# Fitting an antibody to a surface of Cas6

How can one binder cover a cluster of aromatic rings while satisfying the acidic and basic groups around it? This site on the CRISPR-associated endoribonuclease Cas6 poses that problem to an antibody Fv.

Target: MLVEQIELLKKPEFKEKMKMRTMSPVSASIKREVDGKLKIWDLGPGDERFYESVQKNLVNKYVSFYGDYDGSNWVRLRPDMSSAKRRRIEIKRDFHRGYMMEFEMEADARLLEFAYYCGLGERNSMGFGMVKLNNGIK

Starting design: VH: DVKLVESGGGLVKPGGSLKLSCAASGFTISSYYMSWVRQTPEKRLEWVAIIAKKSGNTYYSDSVKGRFTISRDNAKNTLYLQMSSLKSEDTAMYYCTRAQSPRGLGLVLGYWGQGTSVTVSS VL: DIQMTQSPASLSASVGETVTITCRASGNIIPFLAWYQQKQGKSPQLLVYNADSLEDGVPSRFSGSGSGTQYSLKINSLQPEDFGSYYCQHTLKIPLTFGGGTKLEIK

Co-folded model of the target and the binder:
């Protein structure tokens, strides 16, 4: 009886450097004004701004959840570019690009654990940016 | 030993003001998220306000935003709730709580005071 | 904002019985759920955090479980001191919300 509950709620240990993979596409974007209108461009892992966007989003999201963050803001994602695949996702009549990938992530352990439970990038409430540990054991 | 003691409750008329205090002992108040939670006469629990430990940023439920102010005095190790423009639906037992974030995530209300009663009535 | 739906609202049971109280969140909160016990005339006290972790001093007859949006508190072999009210609360993020409570009474 209790054994089934323990197995269902298995919780990983989190370190400052871990291998991960996406379970749903990571979404990151920028807004630019073109001809007086805001346009949205999706960012991919080949663009340096993708990593800046994901880092800023993660820290800002943590602060929006808990009102405070006192650790290092430094976050590094190192994708396996051969694993990177673009996915196009429709949200309320708009299409957004996200990326599936395997990657290594370095950050404060709290930010790593936060990413594991709450996701990377934008639109996590709609299912984007869900990740799992990728240490060769599921 | 962690102890939270609320005071300052009472009977007030609608539109009135009241300031609640929570004297903390056994820990340093600025090292923890501190929160107010109220229990209505119908026994429902409602989160009211929270103050973050490092930044001191404050957050409020929509039902009290603009009318209540959470604050702390670190020198006195005391949490406050200034209540203004009180309404009958603010009638409740008000609890001071210390929140904790296991492994830095989540907001768990690990310690509760005994409560102080606020009645808003004509 | 995440809403918590708790059932049943009240429950009658005898000493020695096993009972289960359930809580549903309007969105995925795993594992960020806490359970509180409130005895008659007392303030709430933390029983369980992170869905299945017992707070220090809580008897092992209490157990929490669940994932995603569905969570349960189980009390094995009820004791007289277990009667009272129980509340769930998501701990995921601000704003915090509670379930409506379950009053556990002696049959």
């Amino acid at each position: 009886m209790l054994v089934e509950q323990i197995e269902l709620l298995k919780k990983p240990e989190f370190k400052e450097k871990m291998k991960m993979r996406t379970m749903s596409p990571v979404s990151a974007s920028i807004k630019r004004e073109v001809d007086g209108k805001l346009k949205i461009w999706d960012l991919g892992p080949g663009d340096e701004r993708f990593y800046e966007s994901v880092q800023k989003n993660l820290v800002n999201k943590y602060v929006s959840f808990y009102g405070d963050y006192d650790g290092s803001n430094w976050v590094r994602l190192r994708p396996d570019m051969s694993s990177a695949k673009r996915r196009r996702i429709e949200i309320k009549r708009d299409f957004h690009r996200g990326y599936m990938m395997e990657f290594e992530m370095e950050a404060d352990a709290r930010l790593l654990e936060f990413a594991y439970y709450c996701g990377l990038g934008e639109r996590n409430s709609m299912g984007f940016g869900m990740v799992k540990l990728n240490n060769g054991i599921k | 030993d962690v102890k939270l003691v609320e005071s300052g409750g009472g009977l007030v008329k609608p539109g009135g003001s009241l300031k609640l205090s929570c004297a903390a002992s056994g820990f340093t108040i600025s090292s923890y998220y501190m929160s107010w939670v109220r229990q209505t006469p119908e026994k429902r629990l409602e989160w009211v306000a929270i103050i973050a430990k490092k930044s001191g940023n404050t957050y409020y439920s929509d039902s009290v935003k603009g009318r209540f102010t959470i604050s702390r005095d670190n020198a006195k190790n005391t949490l406050y709730l200034q209540m203004s423009s009180l309404k009958s639906e603010d009638t409740a037992m008000y609890y001071c709580t210390r929140a904790q974030s296991p492994r830095g995530l989540g907001l768990v209300l690990g310690y509760w005071g005994q409560g102080t009663s606020v009645t808003v009535s004509s | 904002d995440i809403q918590m739906t708790q059932s049943p609202a009240s429950l009658s049971a005898s000493v020695g019985e096993t009972v289960t109280i359930t809580c549903r969140a309007s969105g995925n909160i795993i594992p960020f759920l806490a359970w509180y016990q409130q005895k008659q005339g007392k303030s709430p006290q933390l029983l369980v955090y992170n869905a299945d972790s017992l707070e220090d001093g809580v008897p092992s007859r209490f157990s929490g479980s669940g994932s995603g949006t569905q969570y349960s508190l189980k009390i094995n072999s009820l004791q007289p001191e277990d009667f009272g009210s129980y509340y769930c609360q998501h701990t995921l993020k601000i704003p915090l919300t509670f379930g409506g409570g379950t009053k556990l009474e002696i049959k």

All structures, and all verdicts on binding, are computed rather than measured. Numbering runs sequentially along each chain. Each variant is built on, and compared with, the best design so far, called the template.

## Heavy-chain Y33W and G104P

Problem. Heavy-chain Tyr33 hydrogen-bonds to the backbone of target Tyr66, and the heavy-chain Gly104 backbone to target Tyr62. Does this variant lose or gain predicted affinity?

Solution. It loses a great deal, and no reliable pose emerges. Tryptophan lacks tyrosine's hydroxyl and proline restricts the backbone, so either mutation could be responsible.

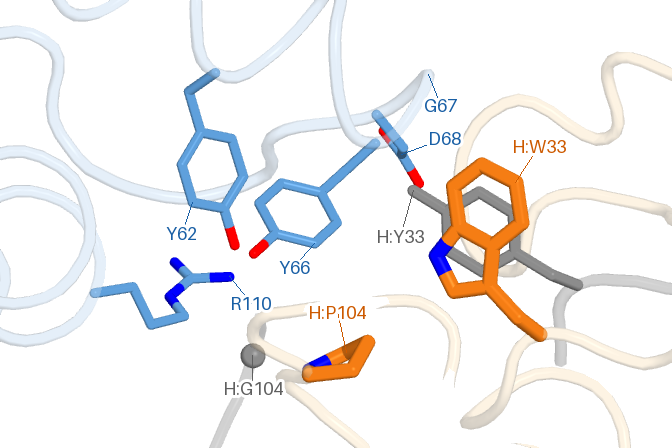
Heavy-chain Y33W and G104P near target Tyr62 and Tyr66, with old side chains gray, new ones orange and target residues blue. Each close-up shows one of several predicted models, with close polar atoms joined by dashes; the text follows the consensus of the predictions, so the two can differ.

## Heavy-chain L105Y and light-chain D52N

Problem. Heavy-chain Leu105, in CDR-H3, nestles against target Tyr62, Glu113 and Phe114; light-chain Asp52 forms a salt bridge with target Lys11. Which bin fits: stronger binder, weaker binder or no change?

Solution. Much weaker, by prediction, with no dependable placement. Tyrosine may be too bulky here, and neutral asparagine cannot keep the salt bridge.

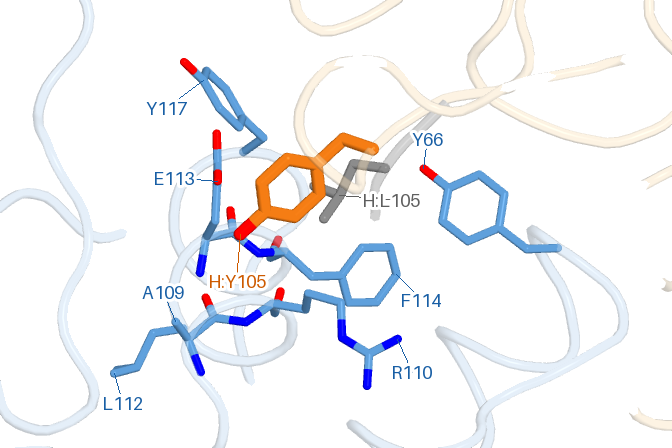
Heavy-chain L105Y laid onto the template's pose, beside target Glu113 and Phe114.

## Heavy-chain L107F and light-chain F32D

Problem. Heavy-chain Leu107 rests on target Tyr66, and light-chain Phe32 on target Tyr117. Evaluate this variant against the template.

Solution. It probably underperforms. The antibody docks differently, with light-chain Asp32 engaging target Gln55 and Lys56 while heavy-chain Phe107 only grazes the surface. The new polar contacts apparently cannot replace the original packing.

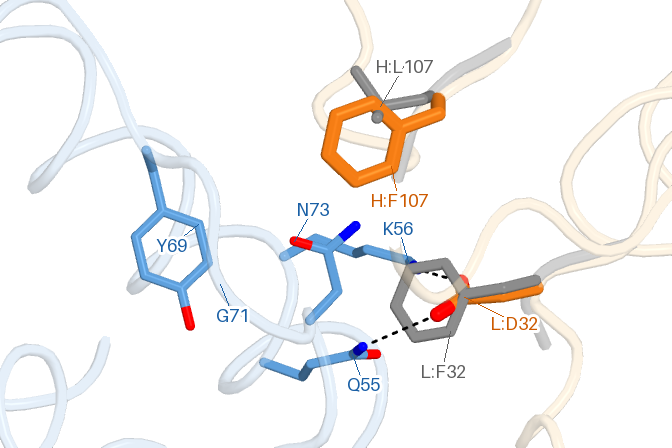
Light-chain F32D and heavy-chain L107F near target Lys56 and Tyr69, with the template laid onto the new pose.

## Heavy-chain G106K and light-chain D52M

Problem. The heavy-chain Gly106 backbone hydrogen-bonds to target Tyr66, and light-chain Asp52 pairs with target Lys11. Would these mutations be a step backward?

Solution. Yes, predicted binding worsens. Heavy-chain Lys106 bonds to target Tyr62 and light-chain Met52 touches target Leu8. However, the salt bridge disappears and heavy-chain Leu105 leaves target Glu113 and Phe114, losses that likely outweigh the gains.

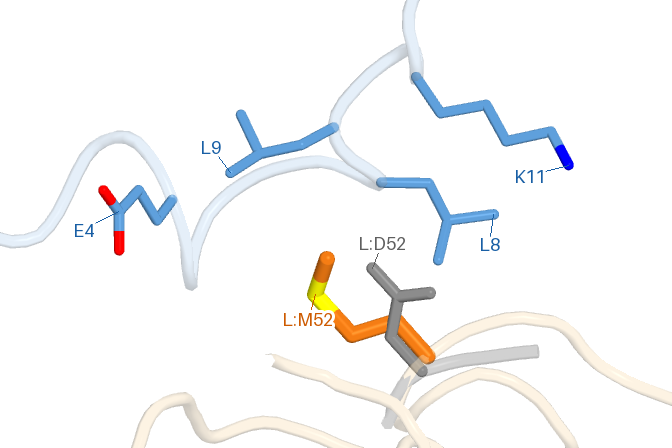
Light-chain D52M near target Leu8, Leu9 and Lys11.

## Heavy-chain K54Y and R103N

Problem. Heavy-chain Lys54 contacts target Asp68 and Asp70; heavy-chain Arg103 forms a salt bridge with target Glu113. Does this variant strengthen, weaken or preserve binding?

Solution. It weakens it greatly, by this estimate, and yields no trustworthy pose. Removing two positive charges beside acidic residues is a plausible cause.

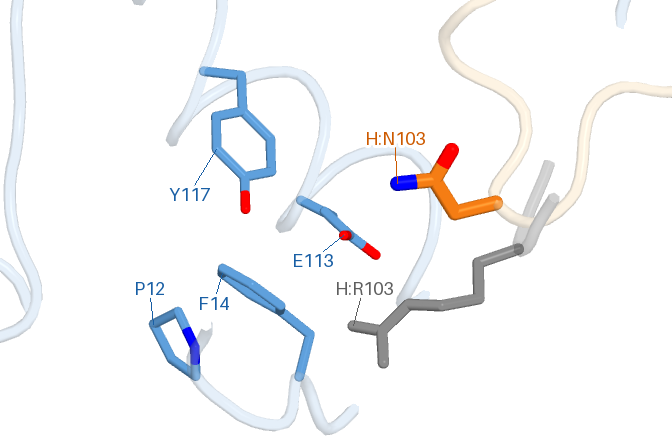
Heavy-chain R103N laid onto the template's pose, near target Pro12 and Glu113.

## Heavy-chain A52T and K53R

Problem. In heavy-chain CDR-H2, Ala52 touches target Asp68, while Lys53 scarcely reaches target Asp68 and Asp70. Is affinity lost or gained?

Solution. Predicted affinity rises, and this variant becomes the template. In a shifted pose, heavy-chain Thr52 also covers target Gly67, and heavy-chain Arg53 forms a salt bridge with target Asp70. These gains may offset some lost backbone hydrogen bonds and the nearby positive charge of target Arg110.

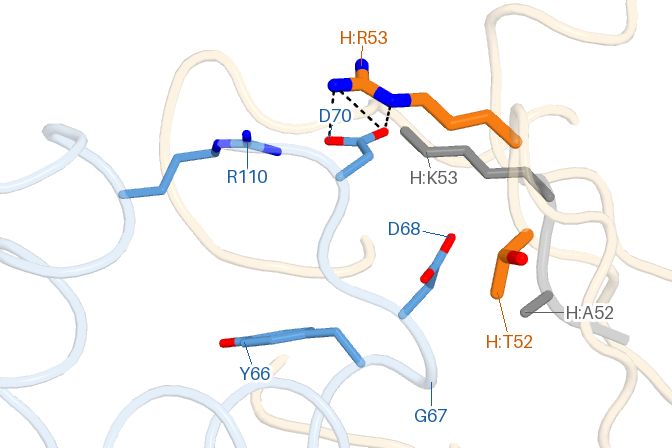
Heavy-chain A52T and K53R with target Gly67, Asp68, Asp70 and Arg110.

## Heavy-chain R103K and light-chain S53T

Problem. In this template, neither heavy-chain Arg103 nor light-chain Ser53 touches the target consistently. Sort the variant: stronger, weaker or unchanged?

Solution. Stronger, as modelled, so both mutations carry forward. Light-chain Thr53 hydrogen-bonds to target Lys11, and light-chain Asp52 regains its salt bridge there. Heavy-chain Lys103 makes no lasting contact, which suggests, without proving, that the light-chain mutation matters more.

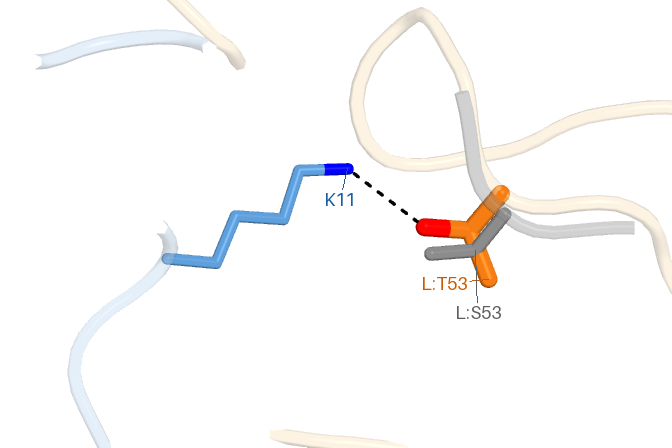
Light-chain S53T beside target Lys11.

## Heavy-chain T52S and light-chain L92I

Problem. Heavy-chain Thr52 covers target Gly67 and Asp68; light-chain Leu92 lies against target Phe65, its backbone bonded to target Tyr66. How does this variant compare?

Solution. It probably falls far short of the template, and its placement is uncertain. Isoleucine's branch near the backbone may disturb CDR-L3. Serine gives up threonine's methyl group, although the earlier alanine docks without it.

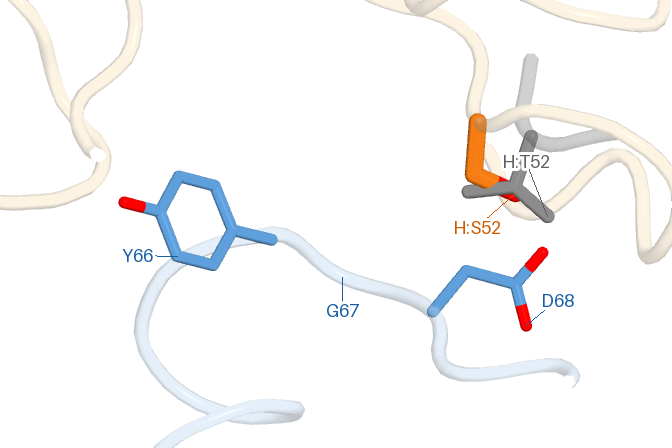
Heavy-chain T52S near target Gly67 and Asp68.

## Heavy-chain R53Y and Y59W

Problem. Heavy-chain Arg53 pairs with target Asp70, and heavy-chain Tyr59 hydrogen-bonds to the backbone of target Gly67. Is this variant a step backward?

Solution. Yes, predicted binding worsens sharply, even though heavy-chain Tyr53 hydrogen-bonds to target Asp70 and Arg110. Heavy-chain Trp59 keeps its packing only. The cost may lie in losing the salt bridge, the bond to target Gly67, or light-chain Thr53's bond to target Lys11.

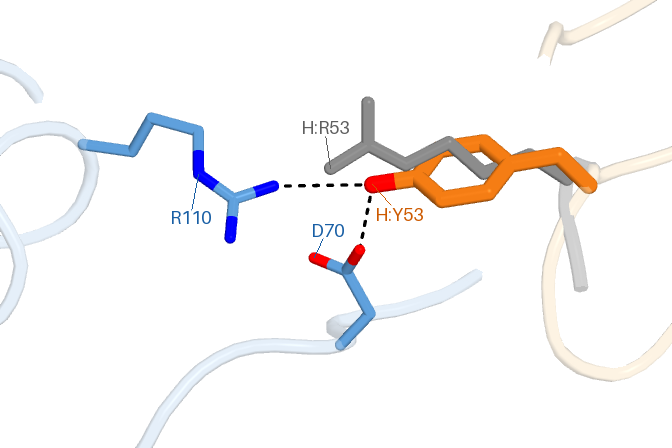
Heavy-chain R53Y with target Asp70 and Arg110.

## Heavy-chain L105F and light-chain I30N

Problem. Heavy-chain Leu105 now sits among target Tyr62, Tyr66, Arg110, Glu113 and Phe114; light-chain Ile30 brushes target Tyr117. Evaluate the effect of these mutations.

Solution. The variant probably underperforms by a wide margin. The pose shifts, and neither new residue holds a contact. As with tyrosine earlier, a ring may not fit leucine's pocket, though neither is tested alone.

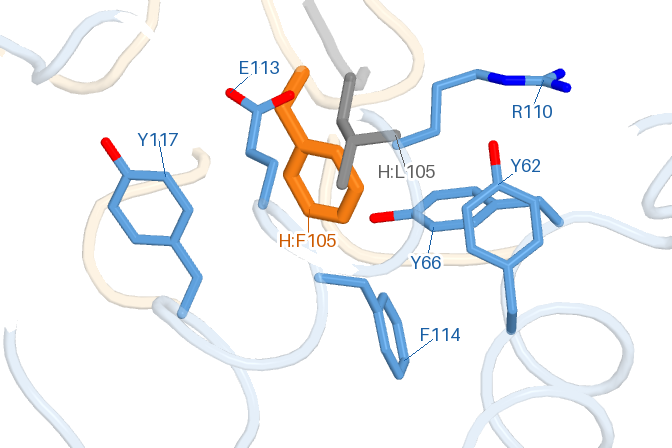
Heavy-chain L105F with target Tyr62, Tyr66 and Phe114.

## Light-chain I30F and E55A

Problem. Light-chain Ile30, in CDR-L1, just reaches target Tyr117, while light-chain Glu55 has no regular target partner. Does affinity fall or rise?

Solution. It is predicted to rise, making this the template. Light-chain Phe30 lies against target Lys11 and Tyr117, so its larger ring plausibly fills unused space. Light-chain Ala55 stays unengaged, though removing a charge could contribute.

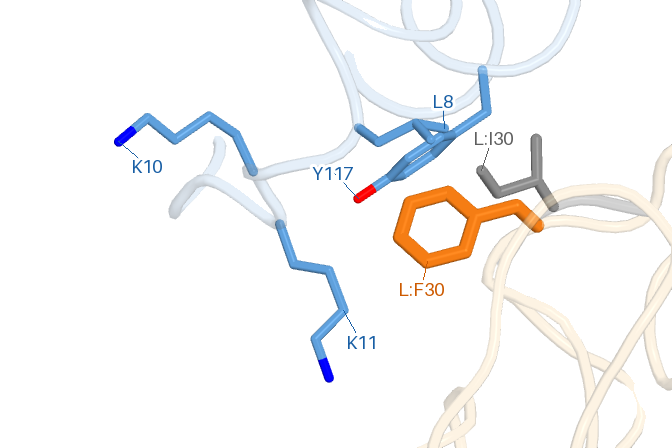
Light-chain I30F beside target Lys11 and Tyr117.

## Heavy-chain Y33W and L107V

Problem. Heavy-chain Tyr33 and Leu107 both press on target Tyr66, the former also bonding to its backbone. Stronger binder, weaker binder or no change?

Solution. A much weaker binder is predicted. In a shifted pose, heavy-chain Trp33 bonds to target Asp68, heavy-chain Val107 disengages, and light-chain Ile94 loses target Phe65 and Tyr66. Enlarging one side chain while shortening the other seems to dismantle the enclosure around target Tyr66.

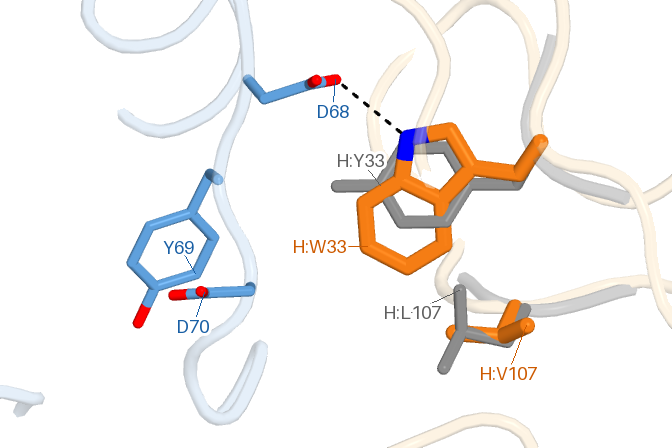
Heavy-chain Y33W and L107V near target Asp68, Tyr69 and Asp70, with the template laid onto the new pose.

## Heavy-chain K54E and S55Y

Problem. Heavy-chain Lys54 lies against target Asp70, and heavy-chain Ser55 hydrogen-bonds to target Asp68. What is your best estimate of the effect on binding?

Solution. Computed binding weakens greatly. The pose shifts, heavy-chain Glu54 finds no stable partner, and heavy-chain Tyr55 touches both aspartates without the hydrogen bond. Repulsion between glutamate and this acidic loop likely contributes.

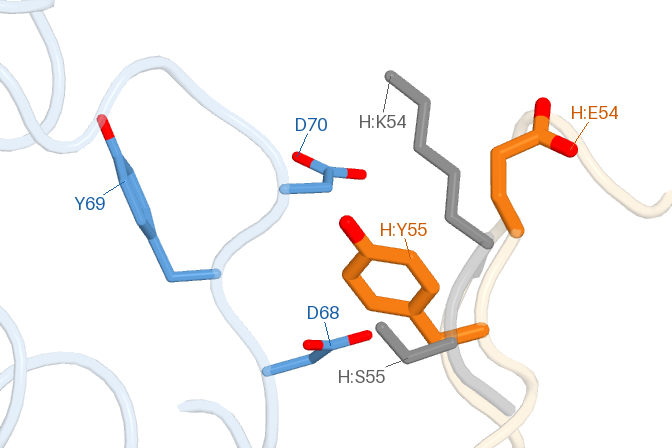
Heavy-chain K54E and S55Y near target Asp68 and Asp70.

## Heavy-chain G106L and light-chain P31V

Problem. Heavy-chain Gly106 now only skims target Tyr66; light-chain Pro31 rests on target Lys11 and Tyr117. Would this variant set the binder back?

Solution. Yes, modelled binding is far worse. The antibody docks differently, with heavy-chain Leu106 on target Val59 and light-chain Val31 disengaged. The original fit may depend on glycine's small size, proline's rigidity, or both.

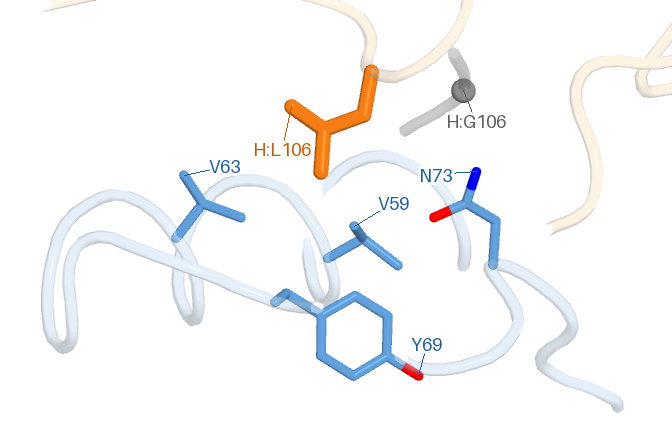
Heavy-chain G106L near target Val59, with the template laid onto the new pose.

## What this target wants

The best design, predicted to bind far better than the start, combines heavy-chain A52T, K53R and R103K with light-chain I30F, S53T and E55A.

Final design: VH: DVKLVESGGGLVKPGGSLKLSCAASGFTISSYYMSWVRQTPEKRLEWVAIITRKSGNTYYSDSVKGRFTISRDNAKNTLYLQMSSLKSEDTAMYYCTRAQSPKGLGLVLGYWGQGTSVTVSS VL: DIQMTQSPASLSASVGETVTITCRASGNIFPFLAWYQQKQGKSPQLLVYNADTLADGVPSRFSGSGSGTQYSLKINSLQPEDFGSYYCQHTLKIPLTFGGGTKLEIK

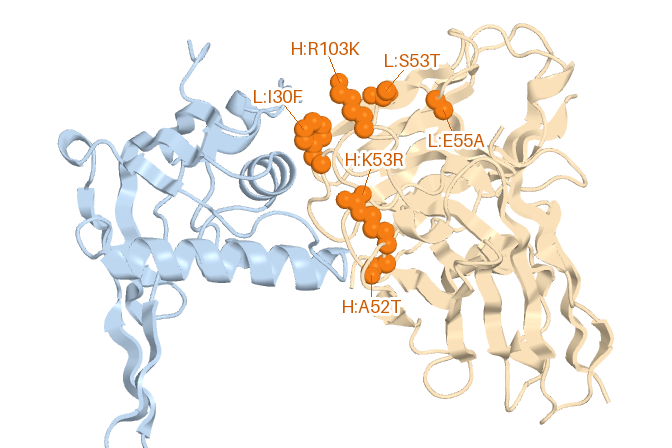
The final complex, with the target pale blue, the binder pale orange and mutated side chains as orange spheres.

Because mutations come in pairs, individual preferences are inferred. At the aromatic center, the predictions favor heavy-chain Leu105 in its pocket, with heavy-chain Tyr33 and Leu107 and light-chain Leu92 and Ile94 gathered around target Phe65 and Tyr66.

Along the acidic loop, they favor heavy-chain residues that are positive (Arg53, Lys54), compact (Thr52) or hydrogen-bonding (Ser55, Tyr59). Around target Lys11 and Tyr117, they favor light-chain rings (Phe30, Pro31, Phe32), with light-chain Asp52 and Thr53 as polar partners for the lysine.

They disfavor extra bulk at heavy-chain positions 33 and 104 to 106, negative charge facing the acidic loop, and giving up the salt bridges to target Lys11 and Asp70.